The target is a bacteriocin immunity protein from Actinomycetes.

Target sequence: MNIEIEDFIDVLNEGLKKYLKQNNYSVDKSFYDQLEKKLHHELSRPFNEQLFTPTQLLNNYVQKNLNSTLRLTPFDLGEEFRSTLLRWGVAKAKFLDE

Starting antibody Fv, with heavy (HC) and light (LC) chains each numbered sequentially: VH: QVQLVQSGAEVKKPGSSVKVSCKASGGTSWRDYFSWVRQAPGQGLEWMGWIKPGFGIANYAQKFQGRVIITADESSNTAYMELNSLKSEDTAVYYCAKTILRRVELSGRRYYEIKVIWGQGTMVTVSS VL: DIVLTQTPLSLPVSLGDQASISCRSSQSDQWLRAFARHHWYLQKPGQSPKLLIYKTSNRASGVPDRFSGSGSGTDFTLKISRVEAEDLGVYFCSQHMFYMSTTFGAGTKLELK

Folding the sequences together gives this model.
């Protein structure tokens, strides 16, 4: 499976939408649009210039813009997110070792 | 319909610099990016780097690292490529290309269609 | 660094022939390949390159269905079912790793016998 940054971010957004709905948070479309843009910004950097993991970026955003006590894990975001995050992490580690 | 128009041909001396501009028509999206590709006479295509204008993030081919600077002005939908310390081997046609991503849902699945629009090319000749 | 090896470098044809062009990537690591995207470009004489096939098998807008792309692992193929005069030119394969680098093959010149 080819992993594009856009697909990865779409998986993140869908996982978060599901989590927030299940936990009775209500946010508007601009919340997700701004998150998508921030994820693209950081995750578009070369692997060796990325300072934060996708999960860290998501938590920082949610804590700042929704609830400062939230601590999301990959488990909270669903199986598709977890498997996609693993592929990202392995690819990043292999790229940095080359 | 999107068009890319590049600045005109240039003749440069070794050791000097060149800056080529590339203005795209049409709308802008933060998903879009510009690439710079050159082609020496009778040779193939050689990627130099890309930029996401909205983020200011650029990435360069290792061969050009330290000699090339790629910038963009999102408000004017224009990308720039500056190549320093020119050598005769840098004689080439320099192309910009804009990659446009369009989000599509098909049969309940999401993917991105890709359009790549190329500029007309800018001939840069480096000679003594 | 990634190398794309195109074969053949010159492909003489008659109009109406089938044509097949191969591109082999030196990137063998399956995890890094997951982030690679393979495209095909056509450059007609005196023109800028144009996107023909993106992500291995998707035809770009306006590209006739006589063009098809396929591939797996490190091997990618462009096929033209019936060559027309407008198809003559140089075909380049490319491998894009968005946050790293892009590489082009050396090109395959499709020309009349």
């Amino acid at each position: 499976m080819n992993i594009e940054i856009e697909d990865f971010i779409d998986v993140l957004n869908e996982g978060l939408k599901k989590y927030l709905k299940q936990n009775n948070y209500s946010v508007d479309k601009s919340f997700y649009d701004q998150l998508e843009k921030k994820l693209h910004h950081e995750l578009s950097r070369p692997f060796n210039e990325q300072l934060f993991t996708p999960t860290q970026l998501l938590n920082n955003y949610v804590q700042k813009n929704l609830n400062s006590t939230l601590r999301l894990t990959p488990f909270d975001l669903g199986e598709e997110f977890r498997s996609t995050l693993l592929r990202w992490g392995v690819a990043k580690a292999k790229f940095l070792d080359e | 319909q999107v068009q890319l128009v590049q600045s005109g041909a240039e003749v440069k001396k070794p050791g000097s610099s060149v800056k080529v501009s590339c203005k795209a028509s049409g709308g802008t999206s933060w998903r879009d990016y510009f690439s710079w590709v050159r082609q020496a006479p009778g040779q193939g295509l050689e990627w130099m780097g890309w930029i996401k204008p909205g983020f200011g993030i650029a990435n360069y081919a290792q061969k050009f690292q330290g000699r090339v600077i790629i910038t963009a002005d999102e408000s004017s939908n224009t990308a720039y490529m500056e190549l320093n310390s020119l050598k005769s081997e840098d004689t080439a046609v320099y192309y910009c290309a804009k990659t446009i991503l369009r989000r599509v849902e098909l049969s309940g699945r999401r993917y991105y269609e890709i359009k790549v629009i190329w500029g007309q090319g800018t001939m840069v000749t480096v000679s003594s | 660094d990634i190398v794309l090896t195109q074969t053949p470098l010159s492909l003489p044809v008659s109009l109406g022939d089938q044509a097949s062009i191969s591109c082999r990537s030196s990137q063998s690591d399956q995890w890094l390949r997951a982030f690679a995207r393979h495209h095909w470009y056509l450059q007609k004489p005196g023109q800028s390159p144009k996107l023909l096939i993106y992500k291995t098998s998707n035809r770009a807008s306006g590209v006739p269905d006589r063009f098809s792309g396929s591939g797996s692992g490190t091997d990618f193929t462009l096929k033209i079912s019936r060559v027309e005069a407008e198809d003559l030119g140089v075909y380049f394969c490319s491998q894009h790793m968005f946050y790293m680098s892009t590489t082009f093959g050396a090109g395959t010149k499709l020309e009349l016998k």

All structures and binding effects described here were computed, not measured in a laboratory.

## Mutant 1

HC Y112F was predicted to be neutral for binding. In CDR-H3, Tyr112 had packed against target Glu6 and Asp10 and hydrogen-bonded to the latter. Phenylalanine, lacking the hydroxyl, kept only Glu6, but HC Arg103 formed a salt bridge with Asp10, perhaps compensating. The starting design remained the parent.

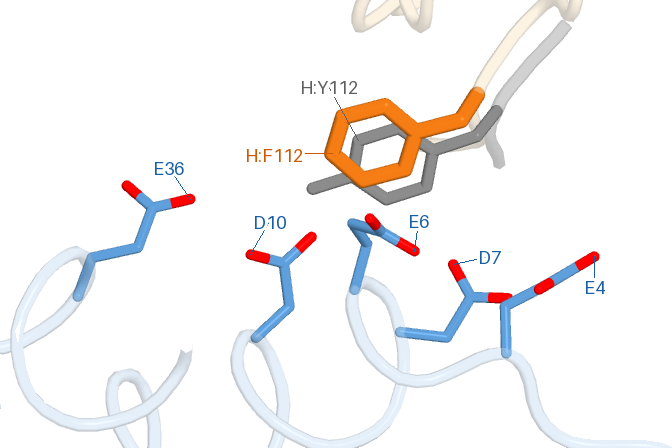
HC Y112F near target Glu6 and Asp10, with the old side chain gray, the new one orange and target residues blue. These views use one predicted model apiece and draw its polar contacts as dashes; the text counts only contacts that most of the models share.

## Mutant 2

When HC R31Y, F55Y and R110N were modeled together, the complex was strongly destabilized. No reliable pose emerged. HC Arg31 and Arg110 had formed salt bridges with target Glu36 and Asp10, which uncharged replacements cannot do, while HC Phe55 had rested against target Lys37, His40 and His41.

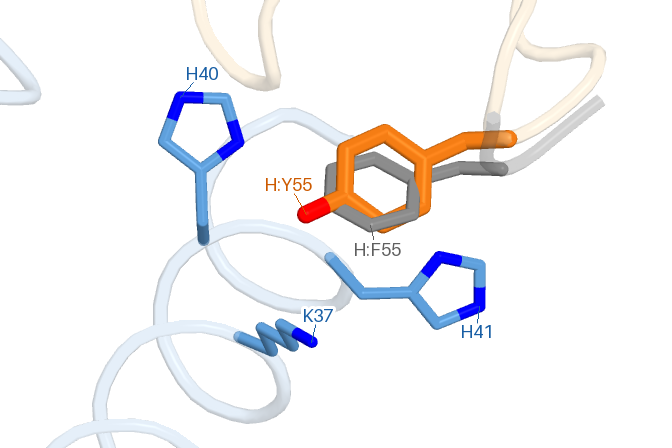
HC F55Y beside target Lys37, His40 and His41.

## Mutant 3

The predicted verdict on HC W30N, R31K and Y112H was sharply reduced binding. The antibody could not be placed confidently. Lysine preserved the charge at position 31, but asparagine could hardly replace the broad Trp30 ring covering target Glu36, Lys37 and His40. That was a plausible cause, although no mutation was tested alone.

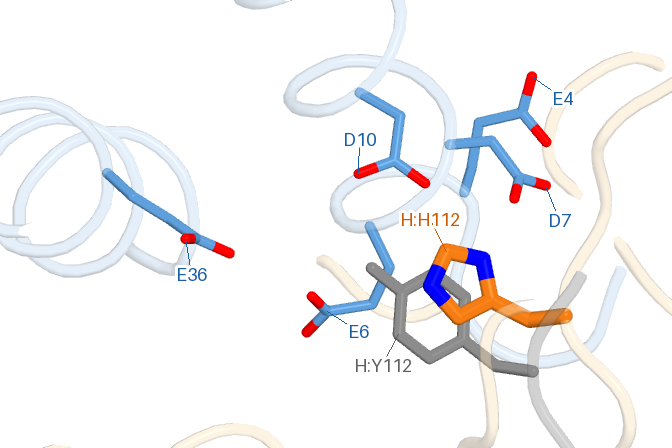
HC Y112H near target Glu6 and Asp10.

## Mutant 4

For HC L101G with LC W31Q and A34I, the computed outcome against the parent was a wash. Glycine gave up the leucine's contact with target Glu6. In CDR-L1, Trp31 had covered target Arg87, Val90 and Lys94, whereas glutamine reached only Val90. LC Ile34 kept the backbone hydrogen bond to target Ile3 and added packing against Arg87 and Ala91, possibly offsetting these losses. The parent was retained.

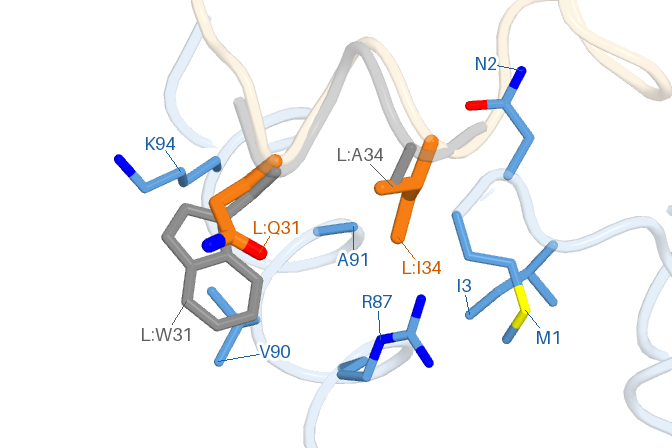
LC W31Q and A34I with target Ile3, Arg87, Val90, Ala91 and Lys94.

## Mutant 5

The predicted affinity of the HC K52S, LC F35S mutant came out far behind the parent's. Its pose was uncertain. HC Lys52 had only grazed target His40 and Ser44, but LC Phe35 had nestled among target Ile3, Arg87, Trp88 and Ala91, a largely nonpolar site that a small, polar serine would probably fill poorly.

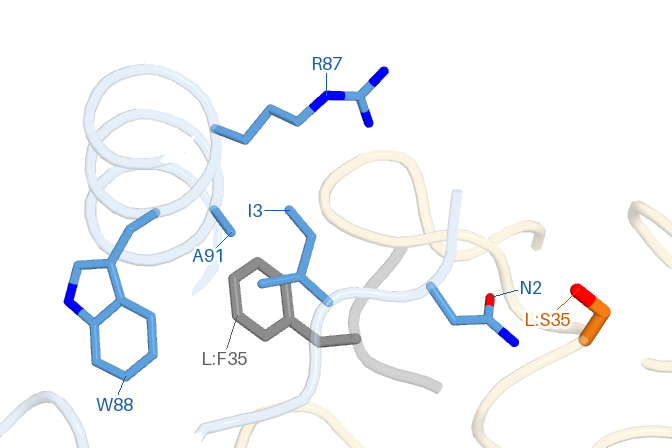
LC F35S laid onto the parent's pose, among target Ile3, Arg87, Trp88 and Ala91.

## Mutant 6

With HC K52H and LC W31F and M100L introduced, predicted affinity fell steeply. There was no dependable pose to inspect. Both LC mutations preserved hydrophobic character, at positions facing target Val90 and Phe95 respectively, while HC K52H replaced a flexible, charged side chain with a mostly neutral ring.

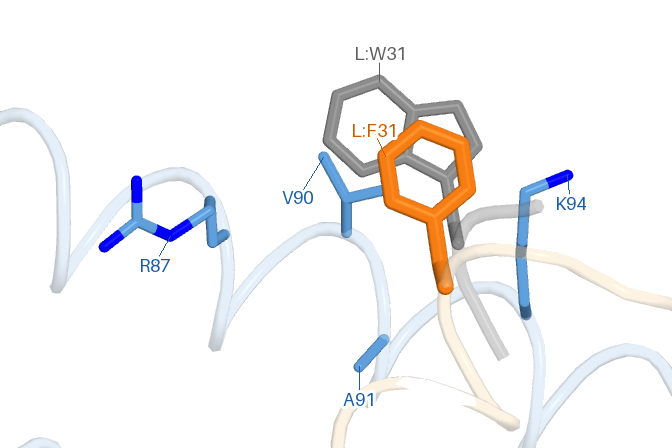
LC W31F near target Arg87, Val90 and Lys94.

## Mutant 7

HC K52P with LC M100L was predicted to be highly unfavorable for binding. Again the pose was unresolved. Proline might have distorted CDR-H2, and branched leucine might have fitted target Phe95 less well than methionine, but the effects could not be separated.

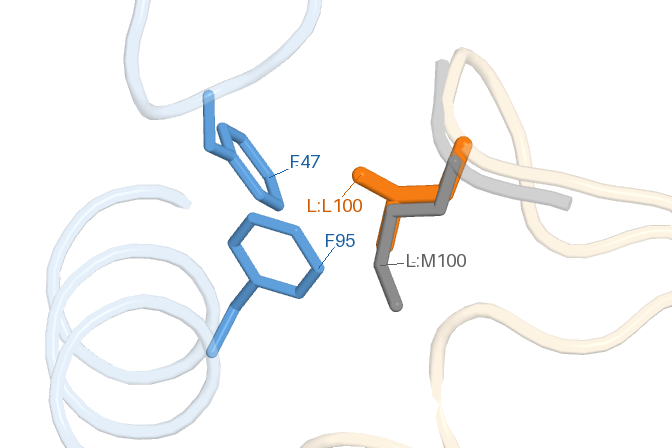
LC M100L laid onto the parent's pose, near target Phe47 and Phe95.

## Mutant 8

When HC K52H was modeled alone, the complex was destabilized. This mutation sufficed to make the pose unreliable, so it may have contributed to the loss in mutant 6. The lysine's faint contacts with target His40 and Ser44 did not explain such sensitivity.

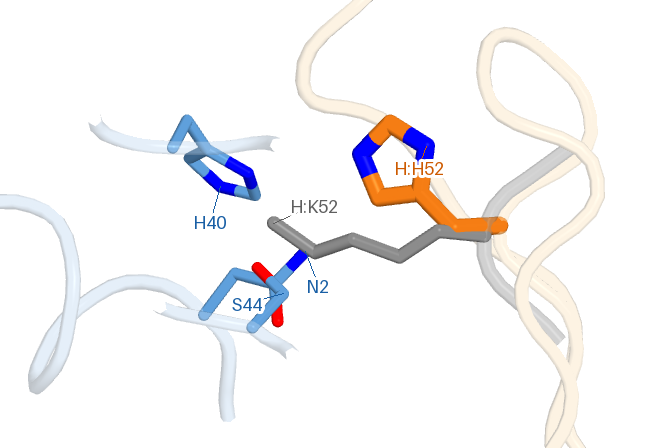
HC K52H beside target His40 and Ser44.

## Mutant 9

The predicted verdict on LC Y99L and M100P was essentially unchanged binding. In CDR-L3, Tyr99 had touched target Phe47, and leucine extended this to Pro46 and Phe95, while LC Pro100 lost the methionine's contact with Phe95. LC Phe98 left target Ser44 for Glu4, Phe47 and Trp88. The loop seemed able to redistribute its packing, and the parent stayed.

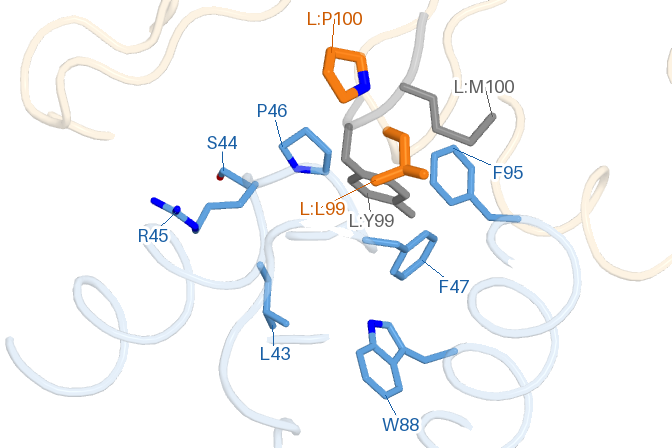
LC Y99L and M100P near target Pro46, Phe47 and Phe95.

## Mutant 10

For HC K52N and L101F with LC M100F, the computed outcome was a large loss. No trustworthy pose was found. Phenylalanine added bulk where HC Leu101 had met target Glu6 and LC Met100 had met Phe95, but replacing HC Lys52, already costly elsewhere, may also have contributed.

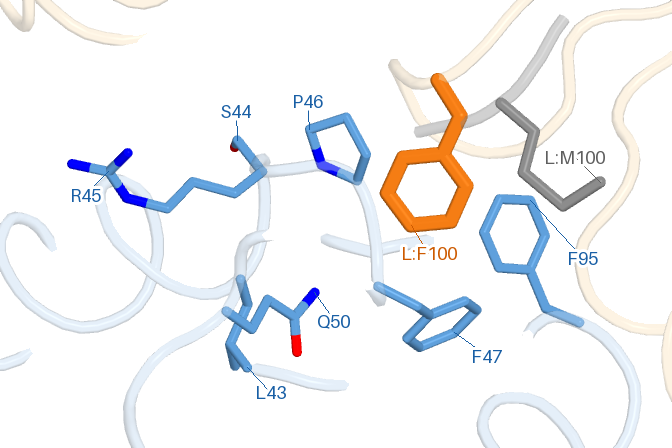
LC M100F near target Pro46, Phe47 and Phe95.

## Mutant 11

The predicted affinity of the HC R110P, LC Q30L mutant came out ahead. HC Pro110 still packed against target Asp10, and HC Arg103 took over the salt bridge. Neither residue at LC position 30 made steady target contact. Since the Arg103 bridge had also appeared in neutral mutants, the contacts did not explain the gain; proline may have stiffened CDR-H3. This mutant became the parent.

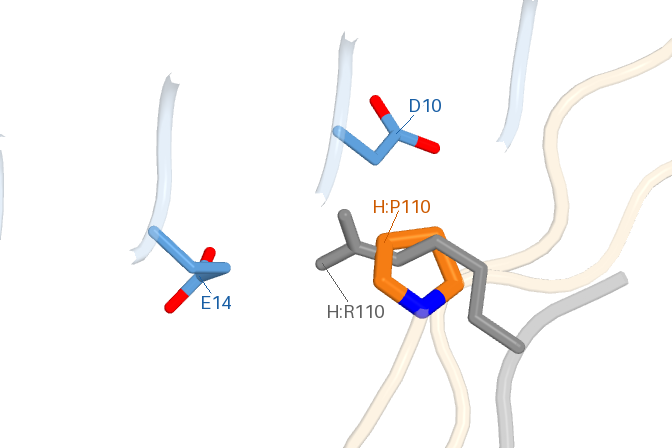
HC R110P near target Asp10 and Glu14.

## Mutant 12

With HC F55S introduced, predicted affinity fell. In this parent, the CDR-H2 phenylalanine had spanned target Lys37 and His41, whereas serine reached only His41. HC Arg109 also lost its salt bridge with target Glu80. A broad ring seemed better suited to this helix surface, and it was kept.

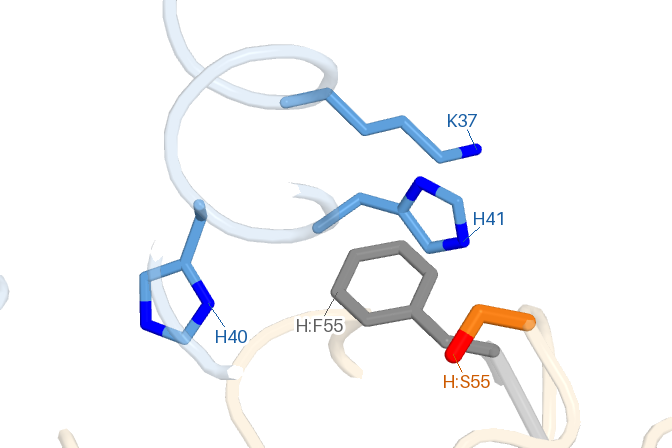
HC F55S beside target Lys37, His40 and His41.

## Mutant 13

HC K52L was predicted to be unfavorable for binding. Lysine now packed against target His40 and Ser44, and leucine retained only His40. As with the earlier replacements, the lysine's reach or charged tip may have been missed.

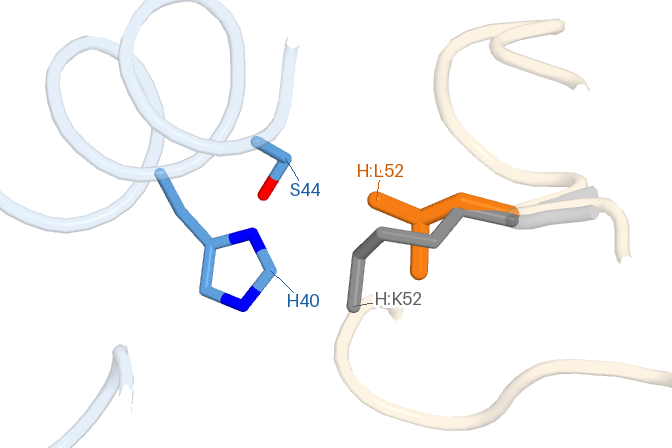
HC K52L beside target His40 and Ser44.

## Mutant 14

When LC F98Y, Y99Q and M100R were modeled together, the complex was stabilized. Like phenylalanine, LC Tyr98 packed against target Ile5 and Phe47, but it added hydrogen bonds to Gln50 and the Leu43 backbone. LC position 99 left target Ile5, and its glutamine hydrogen-bonded to the Arg45 and Phe47 backbone while taking over the methionine's packing against Pro46, Phe47 and Phe95. LC Arg100 paired with target Glu98, and HC Lys52 gained a hydrogen bond to Ser44.

Satisfying exposed backbone groups while preserving packing probably helped. All three mutations were carried forward.

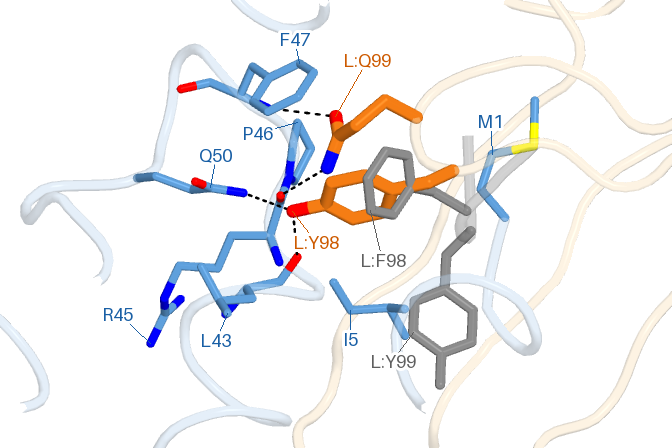
LC F98Y and Y99Q near target Leu43, Arg45, Phe47 and Gln50, with the old binder laid onto the new pose.

## Mutant 15

The predicted verdict on HC F55M and E105D with LC Y98R was greatly reduced binding. The pose shifted. HC Met55 held only target His41, losing Lys37 and His40, and HC Asp105 made no steady contact where glutamate had sat near the like-charged target Asp33. LC Arg98 gained a salt bridge with target Glu6 but abandoned Leu43 and Phe47, and HC Lys52 lost target Ser44. The new charge pair apparently could not make up for these losses.

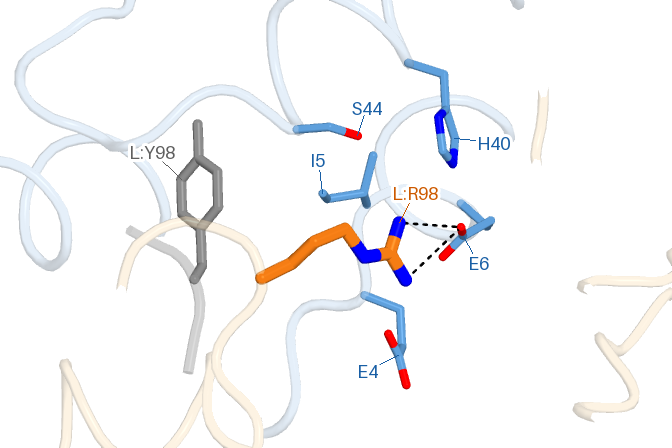
LC Y98R near target Ile5, Glu6, His40 and Ser44, with the old binder laid onto the new pose.

## Mutant 16

For HC I57T with LC R37S and M97V, the computed outcome was a loss. The smaller HC Thr57 gave up packing against target Ser44 and Arg45. LC Ser37 traded a salt bridge with target Asp7 for hydrogen bonds to Met1 and Glu4, while LC Val97 lost a backbone hydrogen bond to Glu4. HC Lys52 again lost target Ser44, and new bonds to Asn2 apparently did not compensate.

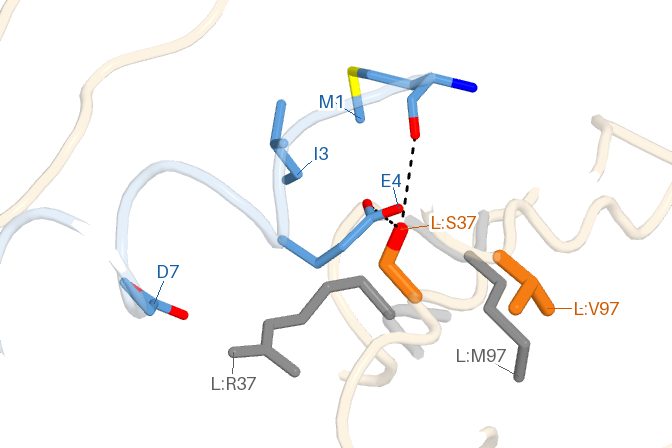
LC R37S and M97V near target Met1, Glu4 and Asp7.

## Mutant 17

The predicted affinity of the LC R100Q mutant came out ahead. The salt bridge with target Glu98 disappeared and the pose shifted. LC Gln100 now hydrogen-bonded to the target's Arg45 and Phe47 backbone and packed against Pro46, Phe47 and Phe95, while LC Gln99 moved to target Ile5 and Glu6. A neutral amide, able to both donate and accept hydrogen bonds, seemed to suit this site better than a charge pair at the target's terminus. The mutation was kept.

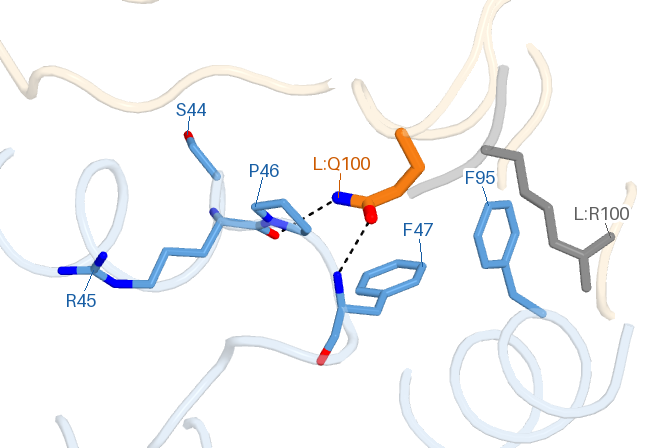
LC R100Q near target Arg45, Pro46, Phe47 and Phe95, with the old binder laid onto the new pose.

## What the predictions favored

Mutant 17 was the best design, with a confidently modeled interface and far better predicted binding than the start. It carried HC R110P and LC Q30L, F98Y, Y99Q and M100Q.

Final sequence: VH: QVQLVQSGAEVKKPGSSVKVSCKASGGTSWRDYFSWVRQAPGQGLEWMGWIKPGFGIANYAQKFQGRVIITADESSNTAYMELNSLKSEDTAVYYCAKTILRRVELSGRPYYEIKVIWGQGTMVTVSS VL: DIVLTQTPLSLPVSLGDQASISCRSSQSDLWLRAFARHHWYLQKPGQSPKLLIYKTSNRASGVPDRFSGSGSGTDFTLKISRVEAEDLGVYFCSQHMYQQSTTFGAGTKLELK

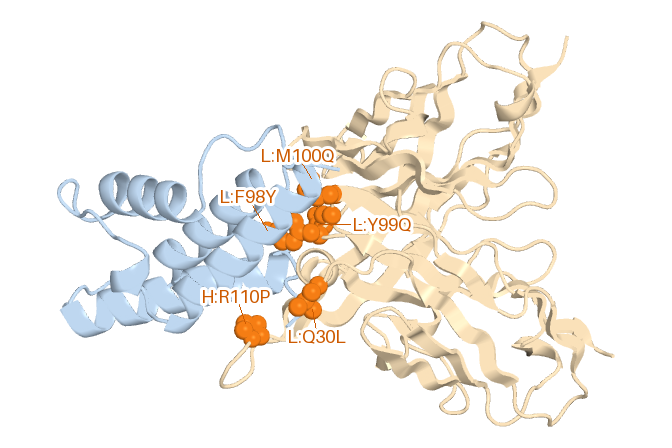
The final complex, with the target pale blue, the binder pale orange and side chains that differ from the start as orange spheres.

The predictions favored aromatic side chains at LC 35 and 98, against the target's hydrophobic patch around Ile3, Phe47 and Trp88, and at HC 30 and 55, across the helix bearing Lys37 and His40. They favored glutamine at LC 100 for the backbone of the target's Arg45–Phe47 loop, and lysine at HC 52 beside target Ser44. Basic residues at HC 31 and 103 and LC 37 and 55 complemented target Glu36, Asp10 and Glu4.

Of these choices, only HC Lys52, HC Phe55 and LC Gln100 were supported by single mutations. The predictions argued against replacing that lysine, shrinking that phenylalanine, or trading close packing and backbone hydrogen bonds for an extra salt bridge.